User: The target is the FHA domain-containing protein from Pycnococcus provasolii.

Target sequence: MISSTRCGFPSKNNVAAHPRRLCRPRLTLEKAASARCLRTSALRLIPSGSGDCGHLYDDPSECPTLPDIITLPDAGTSLLVGREVDGEGCIALPTVSGVHARVDVSGNGGVTVTDLDSTNGTYVENDTCDANRPTPLQVGKTVTFGDPFLAKFTLVDDSE

Starting minibinder: MEEEEDREFEERIDEMTELMEKIKKLAGDDSFSPEQERRFKRRIRYFRKSYDEAKDSEERREGIREALEIFARQFERFLRKLRKRREKSQ

A model of the two together, with the target as the first chain:
Amino acid sequence: MISSTRCGFPSKNNVAAHPRRLCRPRLTLEKAASARCLRTSALRLIPSGSGDCGHLYDDPSECPTLPDIITLPDAGTSLLVGREVDGEGCIALPTVSGVHARVDVSGNGGVTVTDLDSTNGTYVENDTCDANRPTPLQVGKTVTFGDPFLAKFTLVDDSE
Amino acid sequence: MEEEEDREFEERIDEMTELMEKIKKLAGDDSFSPEQERRFKRRIRYFRKSYDEAKDSEERREGIREALEIFARQFERFLRKLRKRREKSQ
Repeated sequence: MISSTRCGFPSKNNVAAHPRRLCRPRLTLEKAASARCLRTSALRLIPSGSGDCGHLYDDPSECPTLPDIITLPDAGTSLLVGREVDGEGCIALPTVSGVHARVDVSGNGGVTVTDLDSTNGTYVENDTCDANRPTPLQVGKTVTFGDPFLAKFTLVDDSE
Repeated sequence: MEEEEDREFEERIDEMTELMEKIKKLAGDDSFSPEQERRFKRRIRYFRKSYDEAKDSEERREGIREALEIFARQFERFLRKLRKRREKSQ
């Protein structure tokens, strides 16, 4: 899928990810990568960690940037999150498990996070999520996928 | 007070370091590898350095204290898994 999908539907293997659309910084309400049939969600996980990377790298030039905003899918659907997950939930960091967690959006817009037995754990605010048990995540609160510096996100609701 | 929180930060780090050394002696390399030890020590070194560098910013120091608590929970999670493995193999 070379940019064949104008808005970033990442076909498998044709070039990873790429910044779809280059991530045009303004990937706004809509999601570019999720293709198609899904309805656009107004719920987002906004990166809110400090961005420090000294726990992983001695050389600051090796520091990754914070992950992109994660746009949650429409009500009634789920999103996998992890280092090896394709698409919207990809967090390409060594401190994040390949398939780390699942985020579920209920039909009424409620959000839960389920840790999928990740190596470093999933935390809502600063409390450990029990593996394989859904934990509610409310707007304004944080979820951390393993790395409190680089993979901490705040749930926001831009619905109007 | 802030001075009390700073002392608690150092005590927490010392406690985690002492526990790591104790587990390393008891668990052996198969259960706590040299690579895991290096990663633990790098994180401890980073927490000390970043906390010292943030001496003029209470906001940043508070964030570092919060991150240390998550790290401590991760270490506890690791130790719990280690004990389960030892119990099954014994």

Every verdict on binding here rests on predicted structures, so both structures and outcomes are computed rather than measured.

The first candidate carries the binder mutations Y46F+G63E. Y46, on helix 2, hydrogen-bonds to target D52 and rests against target D52, G54, H55 and F149. G63, on helix 3, has no steady contact. Is this a gain, a loss or neutral?

Advisor: A large predicted gain, making this the best design so far. F46 keeps the same neighbours without the hydrogen bond, and E63 grazes target S50. The ring may suffice for packing, and glutamate may steady the helix better than glycine, but neither mutation is tested alone.

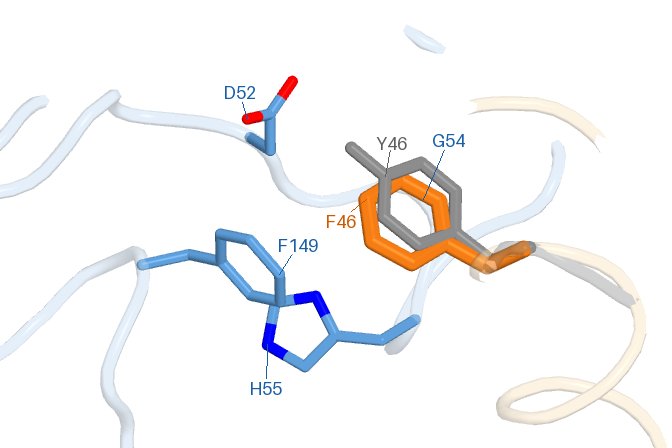
Y46F beside target D52, G54, H55 and F149, with the old side chain gray, the new one orange and target residues blue. Throughout, dashed lines are the polar contacts of just the one model drawn; a bond that most other predictions lack is treated as absent in the text.

User: What is R42I+F46M likely to do? Binder R42, on helix 2, lies against target H55 and L56 and forms a salt bridge with target D58. F46 covers the neighbouring patch.

Advisor: Likely diminish binding greatly. The candidate has no reliable predicted placement, so its contacts are unknown. Losing both a charge pair and an aromatic ring may be responsible.

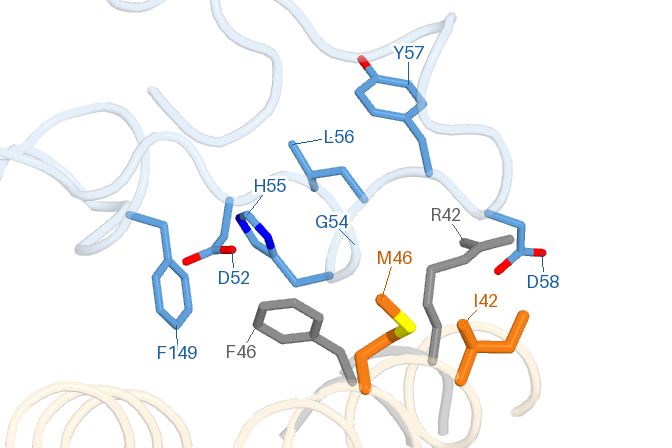
R42I+F46M overlaid on the earlier pose, near target H55, D58 and F149.

User: Does R42L+F46S, replacing the same salt bridge and ring, give the target a stronger partner?

Advisor: No, a much weaker one is predicted, again with uncertain placement. Leucine cannot pair with an acid, and serine is probably too small to replace the ring.

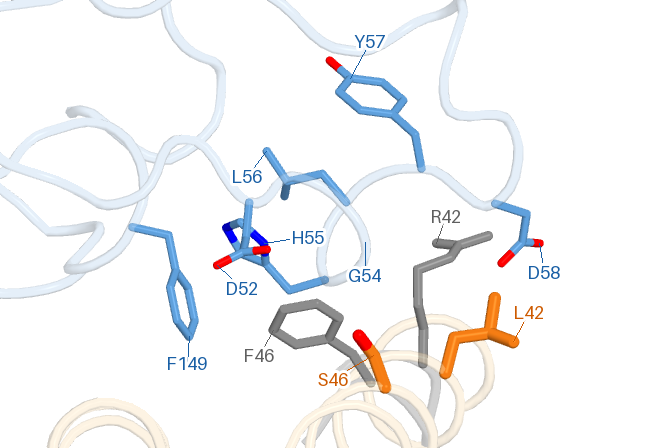
R42L+F46S overlaid on the earlier pose, near target H55, D58 and F149.

User: I need to at least match the best design so far. Does R39L+I64L clear that bar? Neither binder residue steadily touches the target.

Advisor: Yes, it roughly matches it in the predictions, but is not carried forward. L39 still has no steady contact, while L64 meets target F149 without evident benefit.

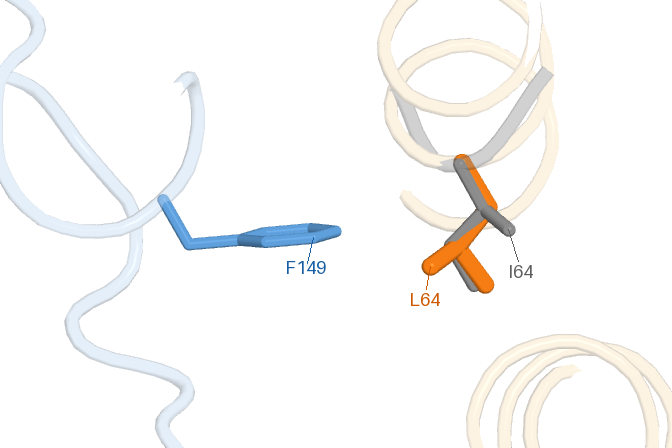
I64L beside target F149.

User: Should I expect F46L+E63L+E66I to leave binding intact or change it? F46 sits against target H55 and F149, E63 grazes target S50, and E66 touches and hydrogen-bonds to target N126.

Advisor: Expect a large change for the worse. No dependable complex emerges. Leucine may fit the ring's site poorly, and isoleucine cannot supply the side-chain hydrogen bond.

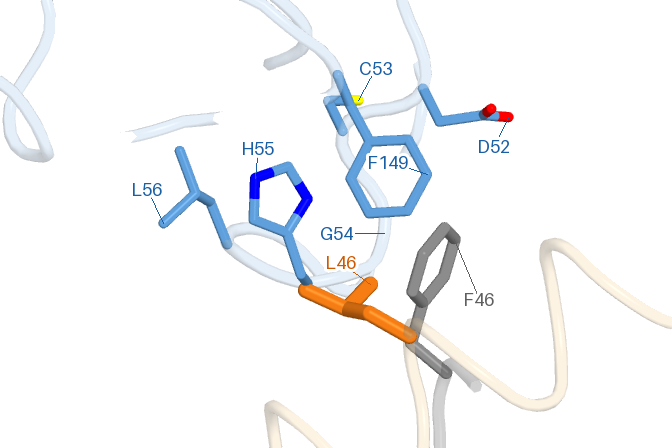
F46L overlaid on the earlier pose, near target D52, H55 and F149.

User: Stronger or weaker for R42L+R60S+R77Y? These binder arginines pair with target D58, D52 and D117 respectively, and R77 also hydrogen-bonds to the backbone of target S118.

Advisor: Much weaker, as modelled. L42 retains only target L56, while S60 and Y77 make no lasting contact. Stripping positive charges from an interface with these aspartates probably explains the loss.

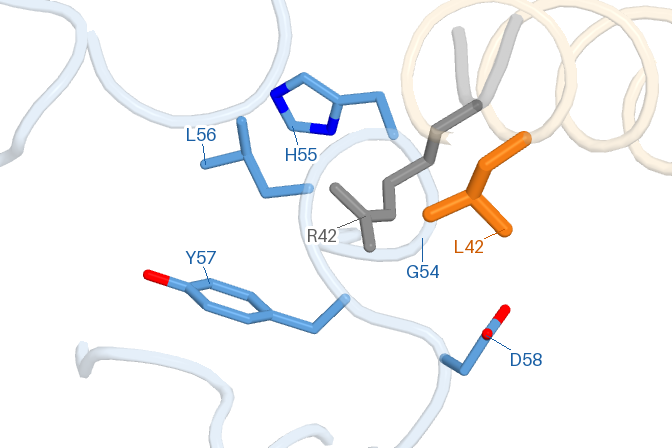
R42L beside target H55, L56 and D58.

User: R42Y+R60I replaces the partners of target D58 and D52 but keeps binder R77. Gain, loss or neutral?

Advisor: A large computed loss, with no trustworthy placement. Keeping R77 apparently cannot make up for losing the other two arginines.

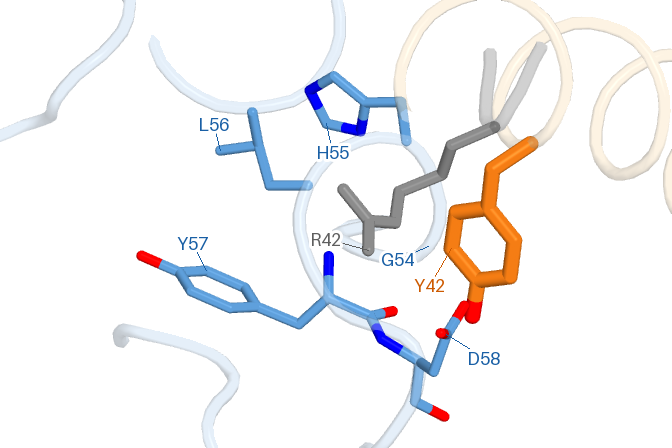
R42Y overlaid on the earlier pose, near target H55, L56 and D58.

User: What is E63Q+E66D likely to do? E63 brushes target S50, and E66 hydrogen-bonds to target N126.

Advisor: Diminish binding, the predictions say. Both contacts survive, and binder I70, R73 and Q74 gain contacts with target T144, D127 and Y123 respectively. However, binder R42 leaves target L56, and binder R45 loses a salt bridge to target D58. The shorter aspartate may shift the binder at the expense of helix 2.

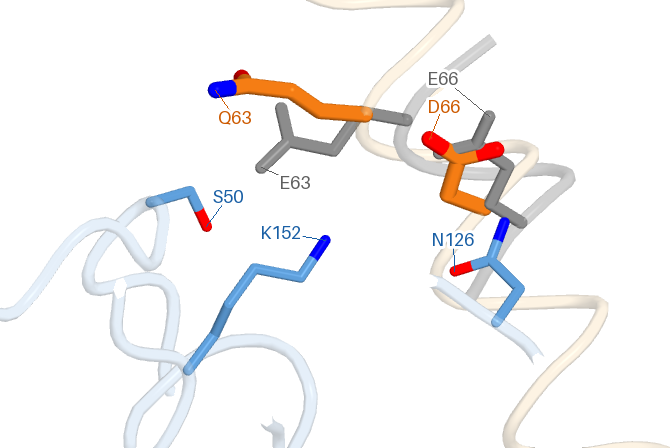
E63Q+E66D with target S50, N126 and K152.

User: Does F46Y+R73F+R77K make a stronger partner? F46 lies against target D52, R73 and R77 hydrogen-bond to the target backbone at N126 and S118, and R77 pairs with target D117.

Advisor: No, an equivalent one is predicted, and it is not kept. Y46 regains its hydrogen bond to target D52, F73 leans on target Y123 and T128, and binder I70 reaches target N126. K77 keeps the backbone bond but loses the salt bridge. Gains and losses may cancel.

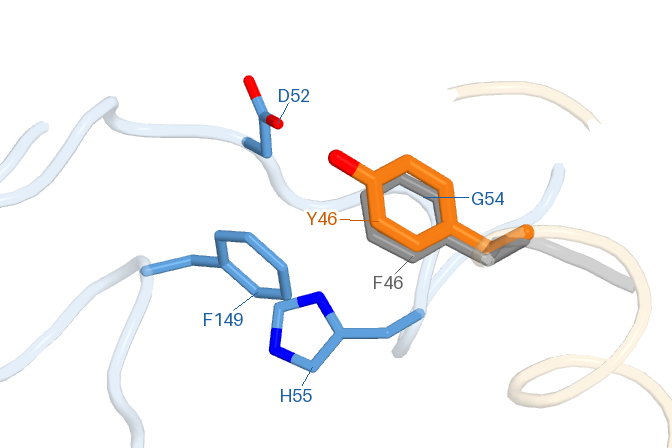
F46Y among target D52, G54, H55 and F149.

User: Is F46Y+E63R+Q74E at least as good as the best design so far? Besides the ring and the light touch on target S50, it changes binder Q74, which hydrogen-bonds to the target backbone at N120 and G146.

Advisor: No, it is predicted to fall far short, without a reliable bound arrangement. Glutamate cannot donate hydrogen bonds as glutamine does, which may matter, though the charge reversal at binder position 63 could also contribute.

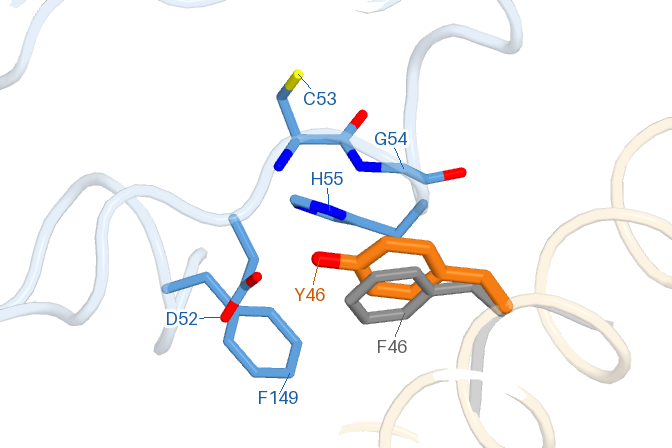
F46Y overlaid on the earlier pose, near target D52, H55 and F149.

User: Does E63T+A67W leave binding intact or change it? E63 skims target S50, and A67 nestles against target P148 and F149.

Advisor: It changes predicted binding greatly for the worse, leaving the new contacts uncertain. Tryptophan is probably too bulky for the space alanine occupies.

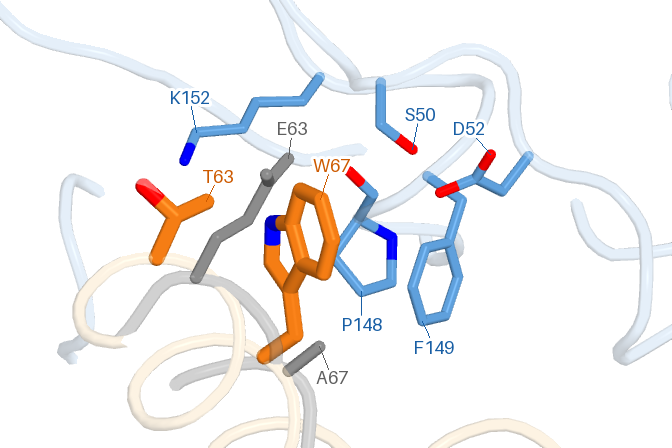
E63T+A67W with target S50, P148 and F149.

User: Stronger or weaker for E66D+Q74M? E66 bonds to target N126, and Q74 to the backbone of target N120 and G146.

Advisor: Weaker, by prediction. D66 only grazes target N126 and K152, while M74 lies against target Y123 and G146. Binder I70 and R77 pick up target T144 and G121, but binder R42 and R45 again lose target L56 and D58 respectively. Both E66D candidates show those losses, which casts suspicion on that mutation.

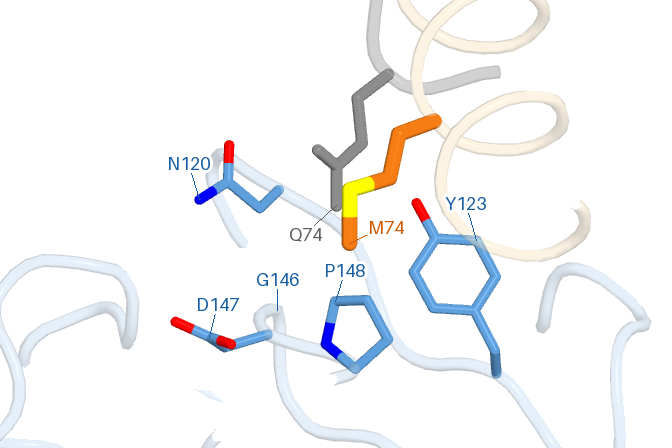
Q74M beside target N120, Y123 and G146.

User: Label R43L+R73N+Q74M as gain, loss or neutral. R43 rests on target H55, R73 bonds to the backbone of target N126, and Q74 to that of target N120 and G146.

Advisor: A predicted gain, and it becomes the best design so far. L43 only brushes target H55, N73 keeps the backbone bond, and M74 settles against target N120 and Y123. Binder E63 now rests on target S50, while binder E69 and I70 replace E66 against target N126. Methionine's packing may compensate for the lost hydrogen bonds, but no single mutation can take the credit.

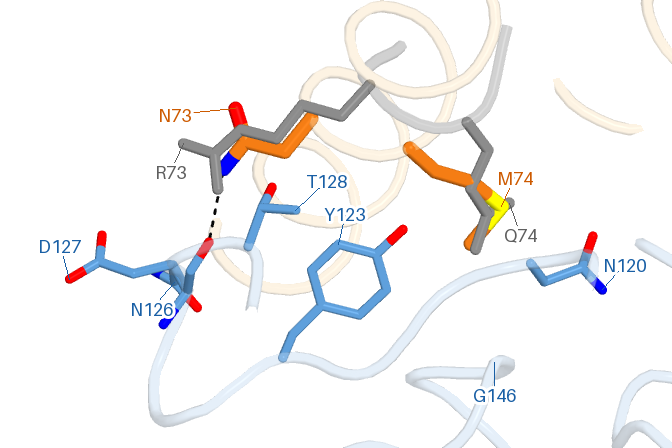
R73N+Q74M with target N120, Y123 and N126.

User: What is F47Y+A67L+I70N likely to do? F47 touches target F149, A67 touches target P148 and F149, and I70 touches target Y123, N126 and P148.

Advisor: Likely diminish binding sharply, with no convincing modelled complex. Added bulk and polarity probably disrupt this close hydrophobic fit.

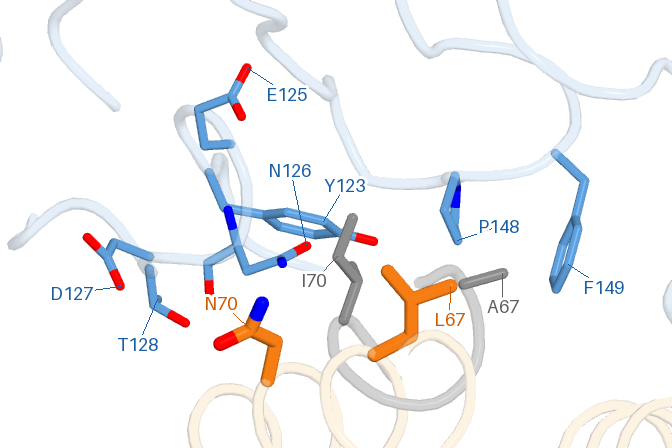
A67L+I70N with target Y123, N126, P148 and F149.

User: Does R42Q+F71L give the target a stronger partner? R42 contacts target H55, L56 and D58, and F71 lies against target P148 and F149.

Advisor: No, a far weaker one is expected. Q42 hydrogen-bonds to target D58 and the backbone of target G54, L71 keeps the same neighbours, and binder E69 gains a hydrogen bond to target N126. Yet the salt bridges from binder R42 and R45 to target D58 both disappear. Neutral hydrogen bonds seem a poor substitute, though the smaller L71 may also cost something.

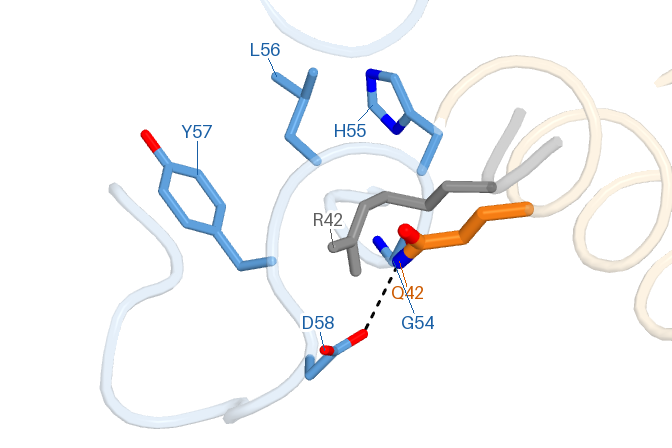
R42Q beside target G54, H55, L56 and D58.

User: Which design is best overall, and what does this target want from a binder?

Advisor: The best carries R43L+Y46F+G63E+R73N+Q74M and is predicted to bind far better than the start, with a confidently modelled interface.

Final sequence: MEEEEDREFEERIDEMTELMEKIKKLAGDDSFSPEQERRFKRLIRFFRKSYDEAKDSEERREEIREALEIFANMFERFLRKLRKRREKSQ

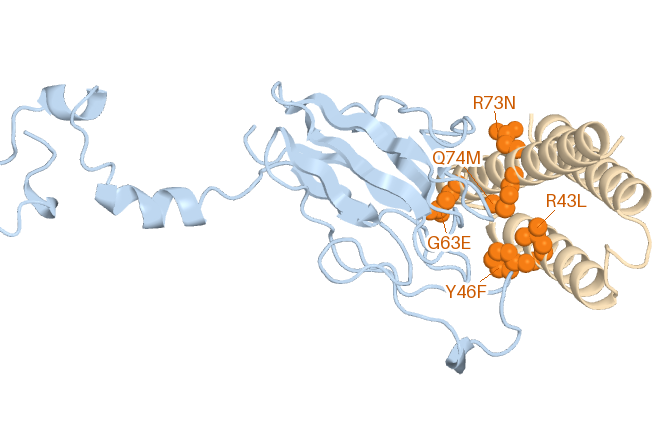
The final complex, with the target pale blue, the binder pale orange and side chains that differ from the start as orange spheres.

The predictions favor a snug hydrophobic centre flanked by positive charges, although mutations always come in groups here, so individual roles are inferred. Binder F46, F47, A67, I70 and F71 cover the patch around target P148 and F149. Binder position 46 appears to need an aromatic ring, 67 a small side chain and 70 a nonpolar one.

Around that centre, binder R42 and R45 pair with target D58, R60 with target D52, R77 with target D115 in the final complex, and K81 with target D117. Binder position 73 tolerates varied side chains, and 74 accommodates glutamine or methionine.

The predictions argue against combinations that remove the charge of binder R42 or R60, take away the ring at 46, enlarge A67, shorten E66 or put an acid at 74.